# Binder design against a DUF4142 domain-containing protein from Chitinophagaceae

Target sequence: MQTDTREISSSVTAQEFRSGVMPRAQLSMMASQLAVDKATQKNAKEFAGFELMEAITVIDVLKDVGTPTPPLSQESQAFLMKLKELEGDEFDKTYMQAELSNHEFLRDLAQDYLSSTDETTSASEKETKHLAKVALYAFKEHVAMSKRIYGELTA

Starting binder: MSEIEKLLQEAEEVLAEFQAKKPASKATVRKGKKVAKKMVKILEEEGLEPSFSLDEVLPDPDSDDDELSPQANKYMMLFLKIQIFNLRQILS

Structure prediction before any mutation:
Amino acid sequence: MQTDTREISSSVTAQEFRSGVMPRAQLSMMASQLAVDKATQKNAKEFAGFELMEAITVIDVLKDVGTPTPPLSQESQAFLMKLKELEGDEFDKTYMQAELSNHEFLRDLAQDYLSSTDETTSASEKETKHLAKVALYAFKEHVAMSKRIYGELTA
Amino acid sequence: MSEIEKLLQEAEEVLAEFQAKKPASKATVRKGKKVAKKMVKILEEEGLEPSFSLDEVLPDPDSDDDELSPQANKYMMLFLKIQIFNLRQILS
């Protein structure tokens, strides 16, 4: 902490932000579609409902600015299959842990993108920066909420 | 508590206006920003305020421009959903 030698913080471009968010938002949307029906703990179920609506909107904005929709990775497919087979506490814990980890990544990605000193040069890049500002706010809040809910589930 | 519940109802009504018409009218955007400001003020007292101004990401309803971008609808909808979620967490 006392050192000035920050290793080169990776610069995240608008394209890297969009391509980093899209597959994770898709996975979260699909996982949350399962969770709105399957989650048993009240706060996890409520989280799933809000996350589903937010993920849909984020995906929609990303599409509007030209972000490709990649096919689901094998890892994502396996995770969704695992969620489909889980029930009760094990479903809730697995879902909330994945959402926490996912949002921690997204928060850091959005922070790195927005800390760039690059000026916006295109309409799609301007819109990406606007999305990132709003989404970063959501990601920070969802990290806090996911930590709380996961803590409740594992206490 | 009843004041937060009234604000939530107002926010959900404005969100429905954005969902019903795309792009939203300038009047709807003005209403949405007003409601959003009220929500931010409450959340600020709870330490949950955004680090950006709404004017940075949302259109100016009072500008010369007669048309709002399709993205302005979606950003306002996304922001309202996040704020509604946060206010509901305060109530729970």

Nothing was measured in a laboratory: all structures and effects on binding were computed.

## Variant 1: K81M

With K81M, the binder would probably bind far more tightly. In binder helix 3, K81 had touched target M53 and hydrogen-bonded to T57; methionine lost that bond but lay against M53 and E54. An uncharged chain plausibly avoided the cost of partly burying a charge. This variant became the template, the design on which further changes were made.

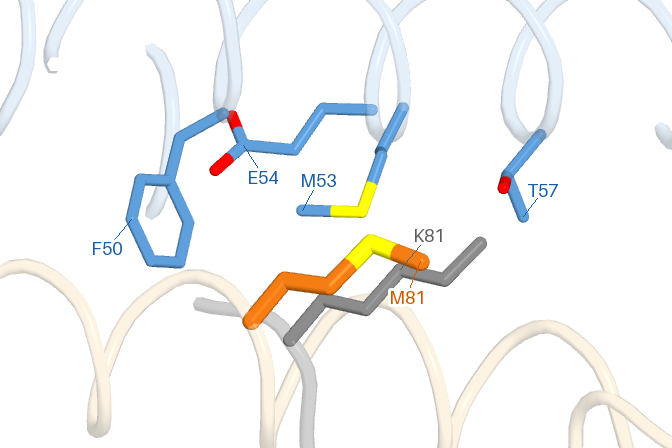
K81M beside target F50, M53, E54 and T57, with the old side chain gray, the new one orange and target residues blue. Dashes in these pictures mark polar contacts in a single prediction; only those that persist from model to model count as bonds in the text.

## Variant 2: M81V and Q89D

M81V with Q89D was predicted to bind more loosely than the template. Valine kept the contacts with target M53 and E54 and added F50. Aspartate traded a hydrogen bond to target R148 for a salt bridge but lost contact with M145. Either that loss or valine's poorer fit to a helix could have been responsible. Both changes were dropped.

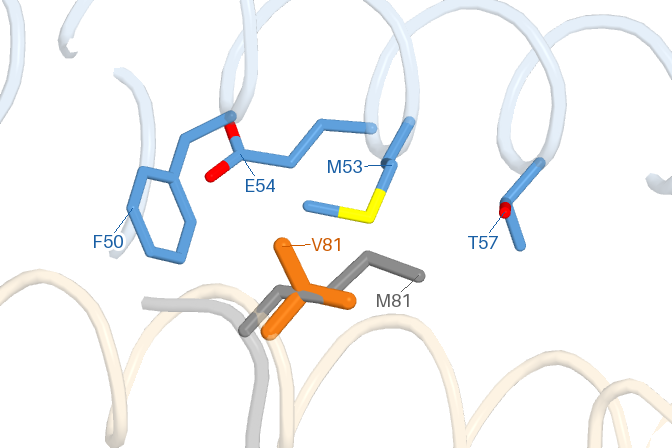
M81V with target F50, M53, E54 and T57.

## Variant 3: E49M and F85W

The computed verdict on E49M with F85W was unfavorable. Binder loop position 49 only grazed target Y137 either way. F85 had sat among target E46, F47, F50, H142 and M145; tryptophan gained a hydrogen bond to E141 but lost H142. The larger ring may have fitted less well, though its effect was not isolated. The template stayed.

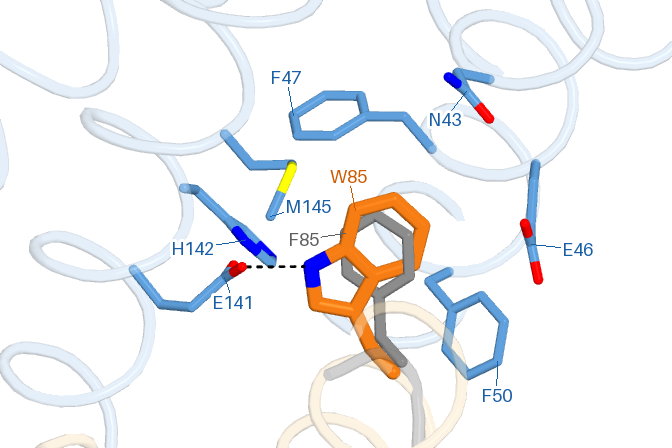
F85W among target N43, E46, F47, F50, E141, H142 and M145.

## Variant 4: F79L, M81Q and N86G

Under F79L, M81Q and N86G, predicted affinity hardly moved. L79 still touched target Y137, and G86 replaced packing against target E141 with a backbone hydrogen bond. Q81 retained target M53 and E54, suggesting that a polar but uncharged chain could also serve there. None was kept.

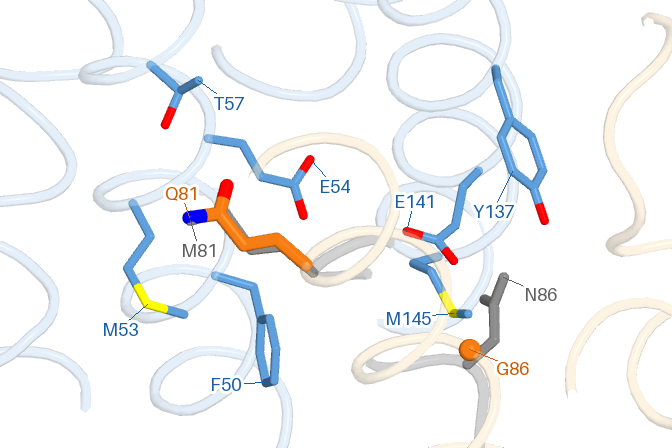
M81Q and N86G with target F50, M53, E54, T57, Y137, E141 and M145.

## Variant 5: E49A, V57M and F79L

E49A, V57M and F79L together would probably leave binding about the same. Binder positions 49 and 79 kept their contacts with target Y137. In the binder loop, M57 touched target H130 and K133 where valine had touched H130 and V134, apparently an even trade. The template was retained.

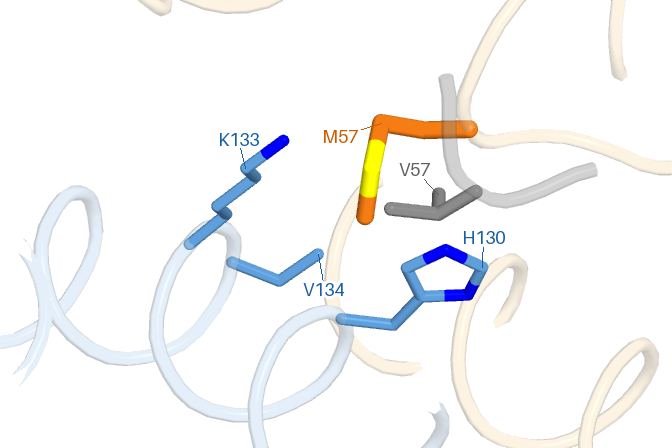
V57M beside target H130, K133 and V134.

## Variant 6: I82T and F85Y

I82T with F85Y was predicted to bind more tightly than the template. Threonine kept isoleucine's contacts with target Y137, A138 and E141. Tyrosine preserved those of phenylalanine and added target E141, to which the backbone of binder N86 now hydrogen-bonded. Hydroxyl groups may suit this border between nonpolar and charged surface, but neither change was tested alone. Both entered the template.

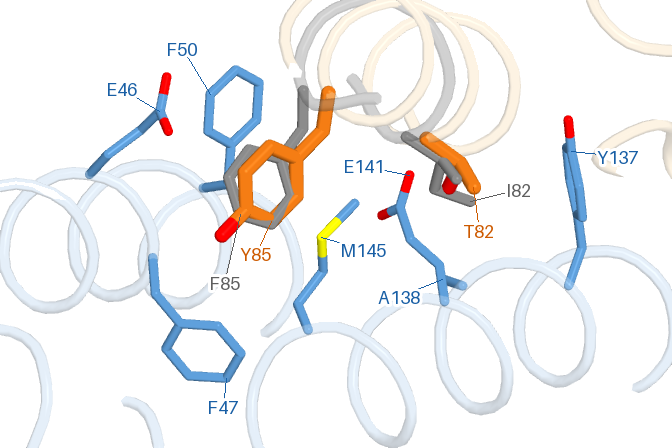
I82T and F85Y with target E46, F47, F50, Y137, A138, E141 and M145.

## Variant 7: E49I, V57I and N86E

For E49I, V57I and N86E, the prediction was strongly unfavorable. N86 had hydrogen-bonded to target E141; glutamate lost those bonds and put two negative charges close together, a likely source of repulsion. The binder loop also lost contacts: I57 kept target V134 but not H130 or K133, and L48 and P50 lost their hold on target Y137. I49 remained peripheral. All three were discarded.

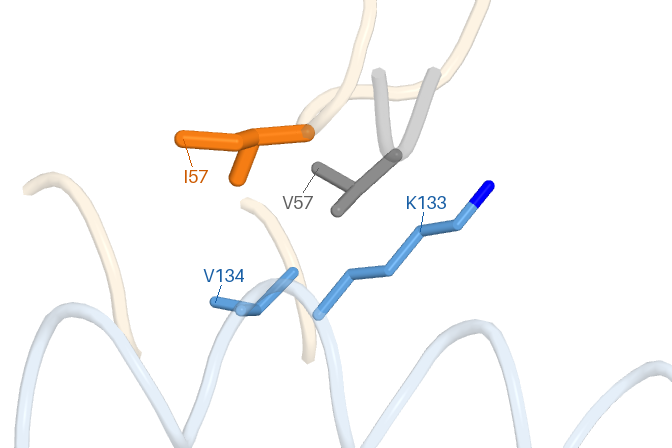
V57I near target K133 and V134, with the old binder laid onto the new pose.

## Variant 8: P50A and F79L

Under P50A and F79L, modelled affinity held roughly steady. Both smaller side chains still rested against target Y137. The binder loop lost backbone hydrogen bonds to target Y137 and H130 but gained one to K140, perhaps in compensation. The pair was not adopted.

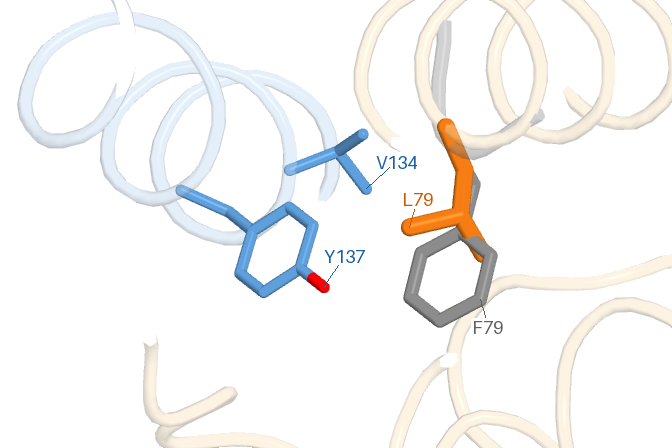
F79L beside target V134 and Y137.

## Variant 9: V57N, Y75K and R88I

With V57N, Y75K and R88I, binding would probably be badly compromised. Binder Y75 had nestled among target V61, H130, L131 and V134 while hydrogen-bonding to E127. In the variant the binder shifted position, and K75 met target F50 instead. N57 had no stable contact, and I88 lost arginine's salt bridge to target E46. Several anchors seem to have failed together, so no one change could be blamed. The template stood.

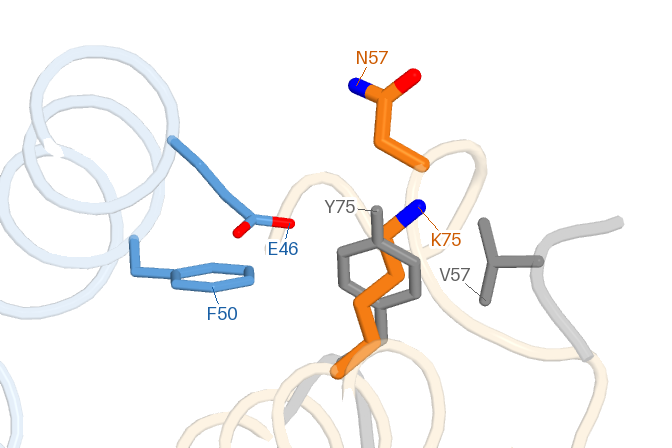
Y75K and V57N with target E46 and F50, the old binder laid onto the new pose.

## Variant 10: P70E and M81L

P70E with M81L was computed to be on par with the template. Binder P70 had only brushed target D64, and glutamate made no lasting contact. Leucine covered target M53 and E54 and added F50, consistent with position 81 accepting several uncharged chains. Neither was carried forward.

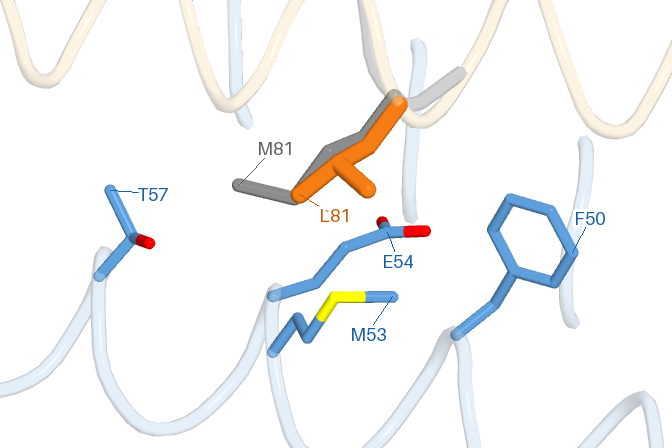
M81L with target F50, M53, E54 and T57.

## Variant 11: K22F, Q71L and F79L

The predicted effect of K22F, Q71L and F79L was favorable. Binder position 22 stayed off the interface, and L79 kept target Y137. L71 retained glutamine's contacts with target D64 and E127 and added V61, a natural nonpolar partner for leucine. Since earlier variants containing F79L had been neutral, Q71L was the likeliest contributor, though it was not isolated. All three joined the template.

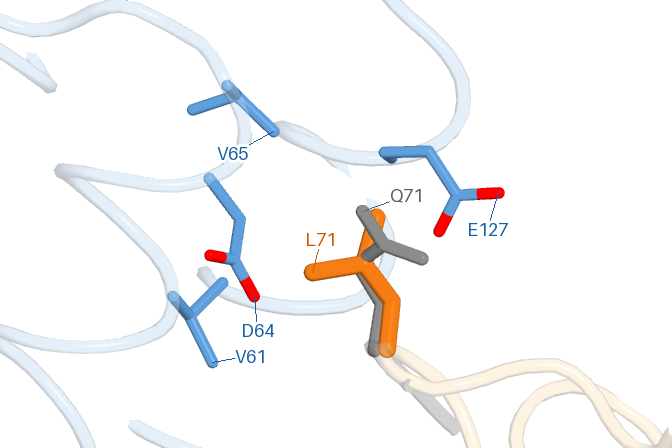
Q71L among target V61, D64, V65 and E127.

## Variant 12: E3D and Q83T

Under E3D and Q83T, expected affinity was essentially unchanged. Position 3, in binder helix 1, lay away from the target. T83 made fuller contact with target Y137 than glutamine had, but binder N86 lost a hydrogen bond to target E141, possibly offsetting this. Neither change was kept.

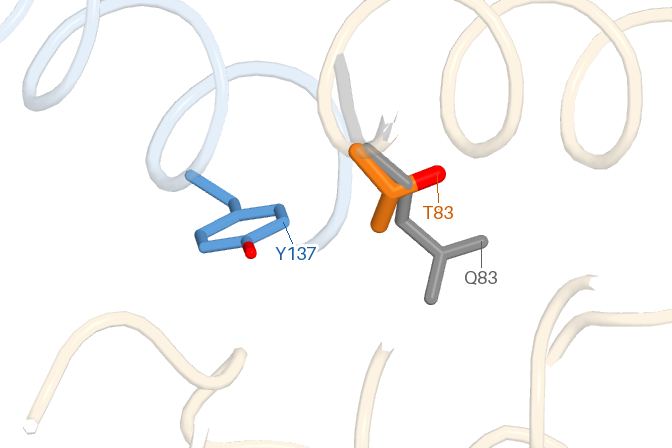
Q83T beside target Y137.

## Variant 13: L48I, Y85P and R88L

L48I, Y85P and R88L would probably weaken binding greatly. P85 kept target F50 and M145 but lost the ring's contacts with E46, F47 and E141. Proline also lacks the backbone NH that a helix needs, which may explain why neighboring N86 lost its hydrogen bonds to target E141. L88 gave up the salt bridge to target E46, and I48 exchanged a backbone bond to target Y137 for packing. The set was rejected.

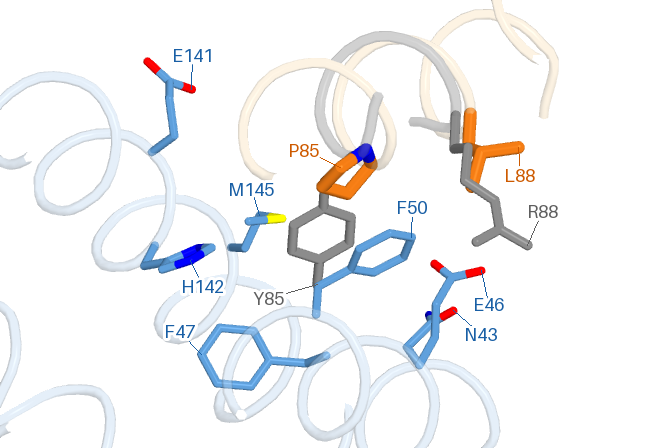
Y85P and R88L with target N43, E46, F47, F50, E141, H142 and M145.

## Variant 14: K33R, E46N and L68V

The binder with K33R, E46N and L68V was predicted to match the template. Binder positions 33 and 46 in helix 2 and 68 in a loop had no persistent target contact before or after, which probably explains the result. The template was unchanged.

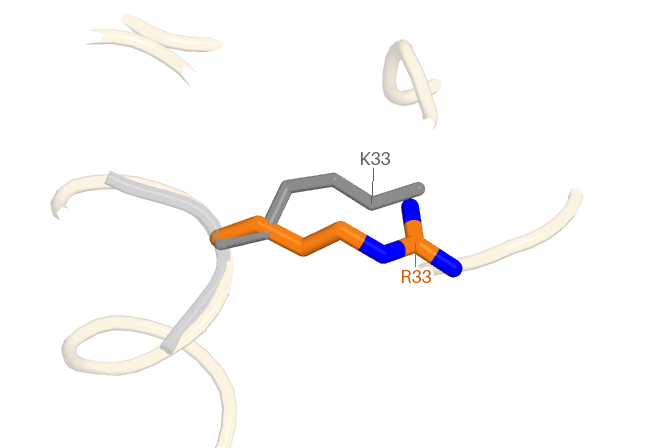
K33R, with no target residue close enough to be drawn.

## Variant 15: P50A

P50A alone was computed to be neutral. Alanine touched target Y137 as proline had. Binder L48 again lost its backbone bond to that residue while binder E49 gained one to target K140, suggesting an adaptable loop. Proline was retained.

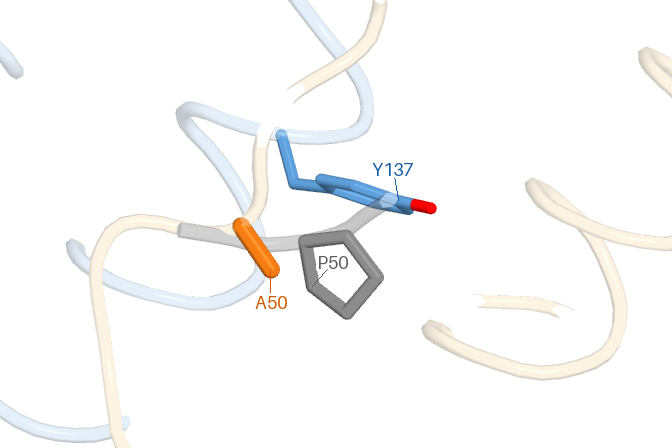
P50A beside target Y137.

## Variant 16: N86G

Under N86G, predicted affinity again barely shifted. Glycine lost the side-chain contacts with target E141 but kept the backbone hydrogen bond. The asparagine side chain thus appeared dispensable, so any harm from N86E more plausibly came from the added charge. N86 stayed.

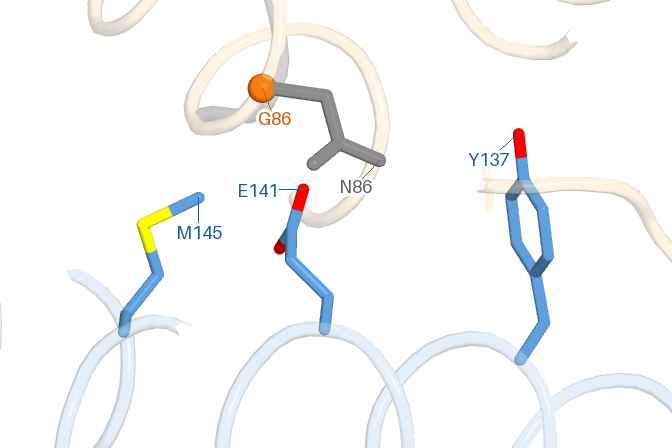
N86G with target Y137, E141 and M145.

## The final design and what the target wants

The best design was variant 11, carrying K22F, Q71L, F79L, K81M, I82T and F85Y. It was predicted to bind far better than the start, with a confidently modelled interface.

Final binder: MSEIEKLLQEAEEVLAEFQAKFPASKATVRKGKKVAKKMVKILEEEGLEPSFSLDEVLPDPDSDDDELSPLANKYMMLLLMTQIYNLRQILS

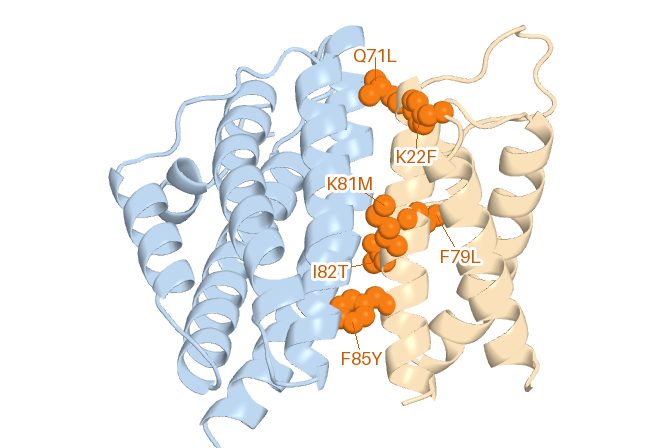
The final complex, with the target pale blue, the binder pale orange and side chains that differ from the start as orange spheres.

The predictions favored an interface carried by binder helix 3. The clearest preference was at position 81, for an uncharged chain against target M53 and E54: methionine beat lysine, and leucine or glutamine appeared acceptable. The best design paired L71 with target V61, Y75 with the surface around target H130 and L131, and L78 with target V58 and V134. Further along, threonine at 82 and tyrosine at 85 were favored together, the ring meeting target F47, F50 and M145.

At the edges, binder K74 and R88 formed salt bridges with target D64 and E46, and binder Q89 hydrogen-bonded to target R148. The binder loop supplied nonpolar F52 and V57 against target V134, while positions 50, 79 and 86 tolerated smaller residues.

Besides lysine at 81, the predictions argued against an acid at 86 facing target E141, proline or tryptophan at 85, and removing Y75, R88 or the nonpolar chain at 57. These further warnings all came from combined changes, so each is less certain individually.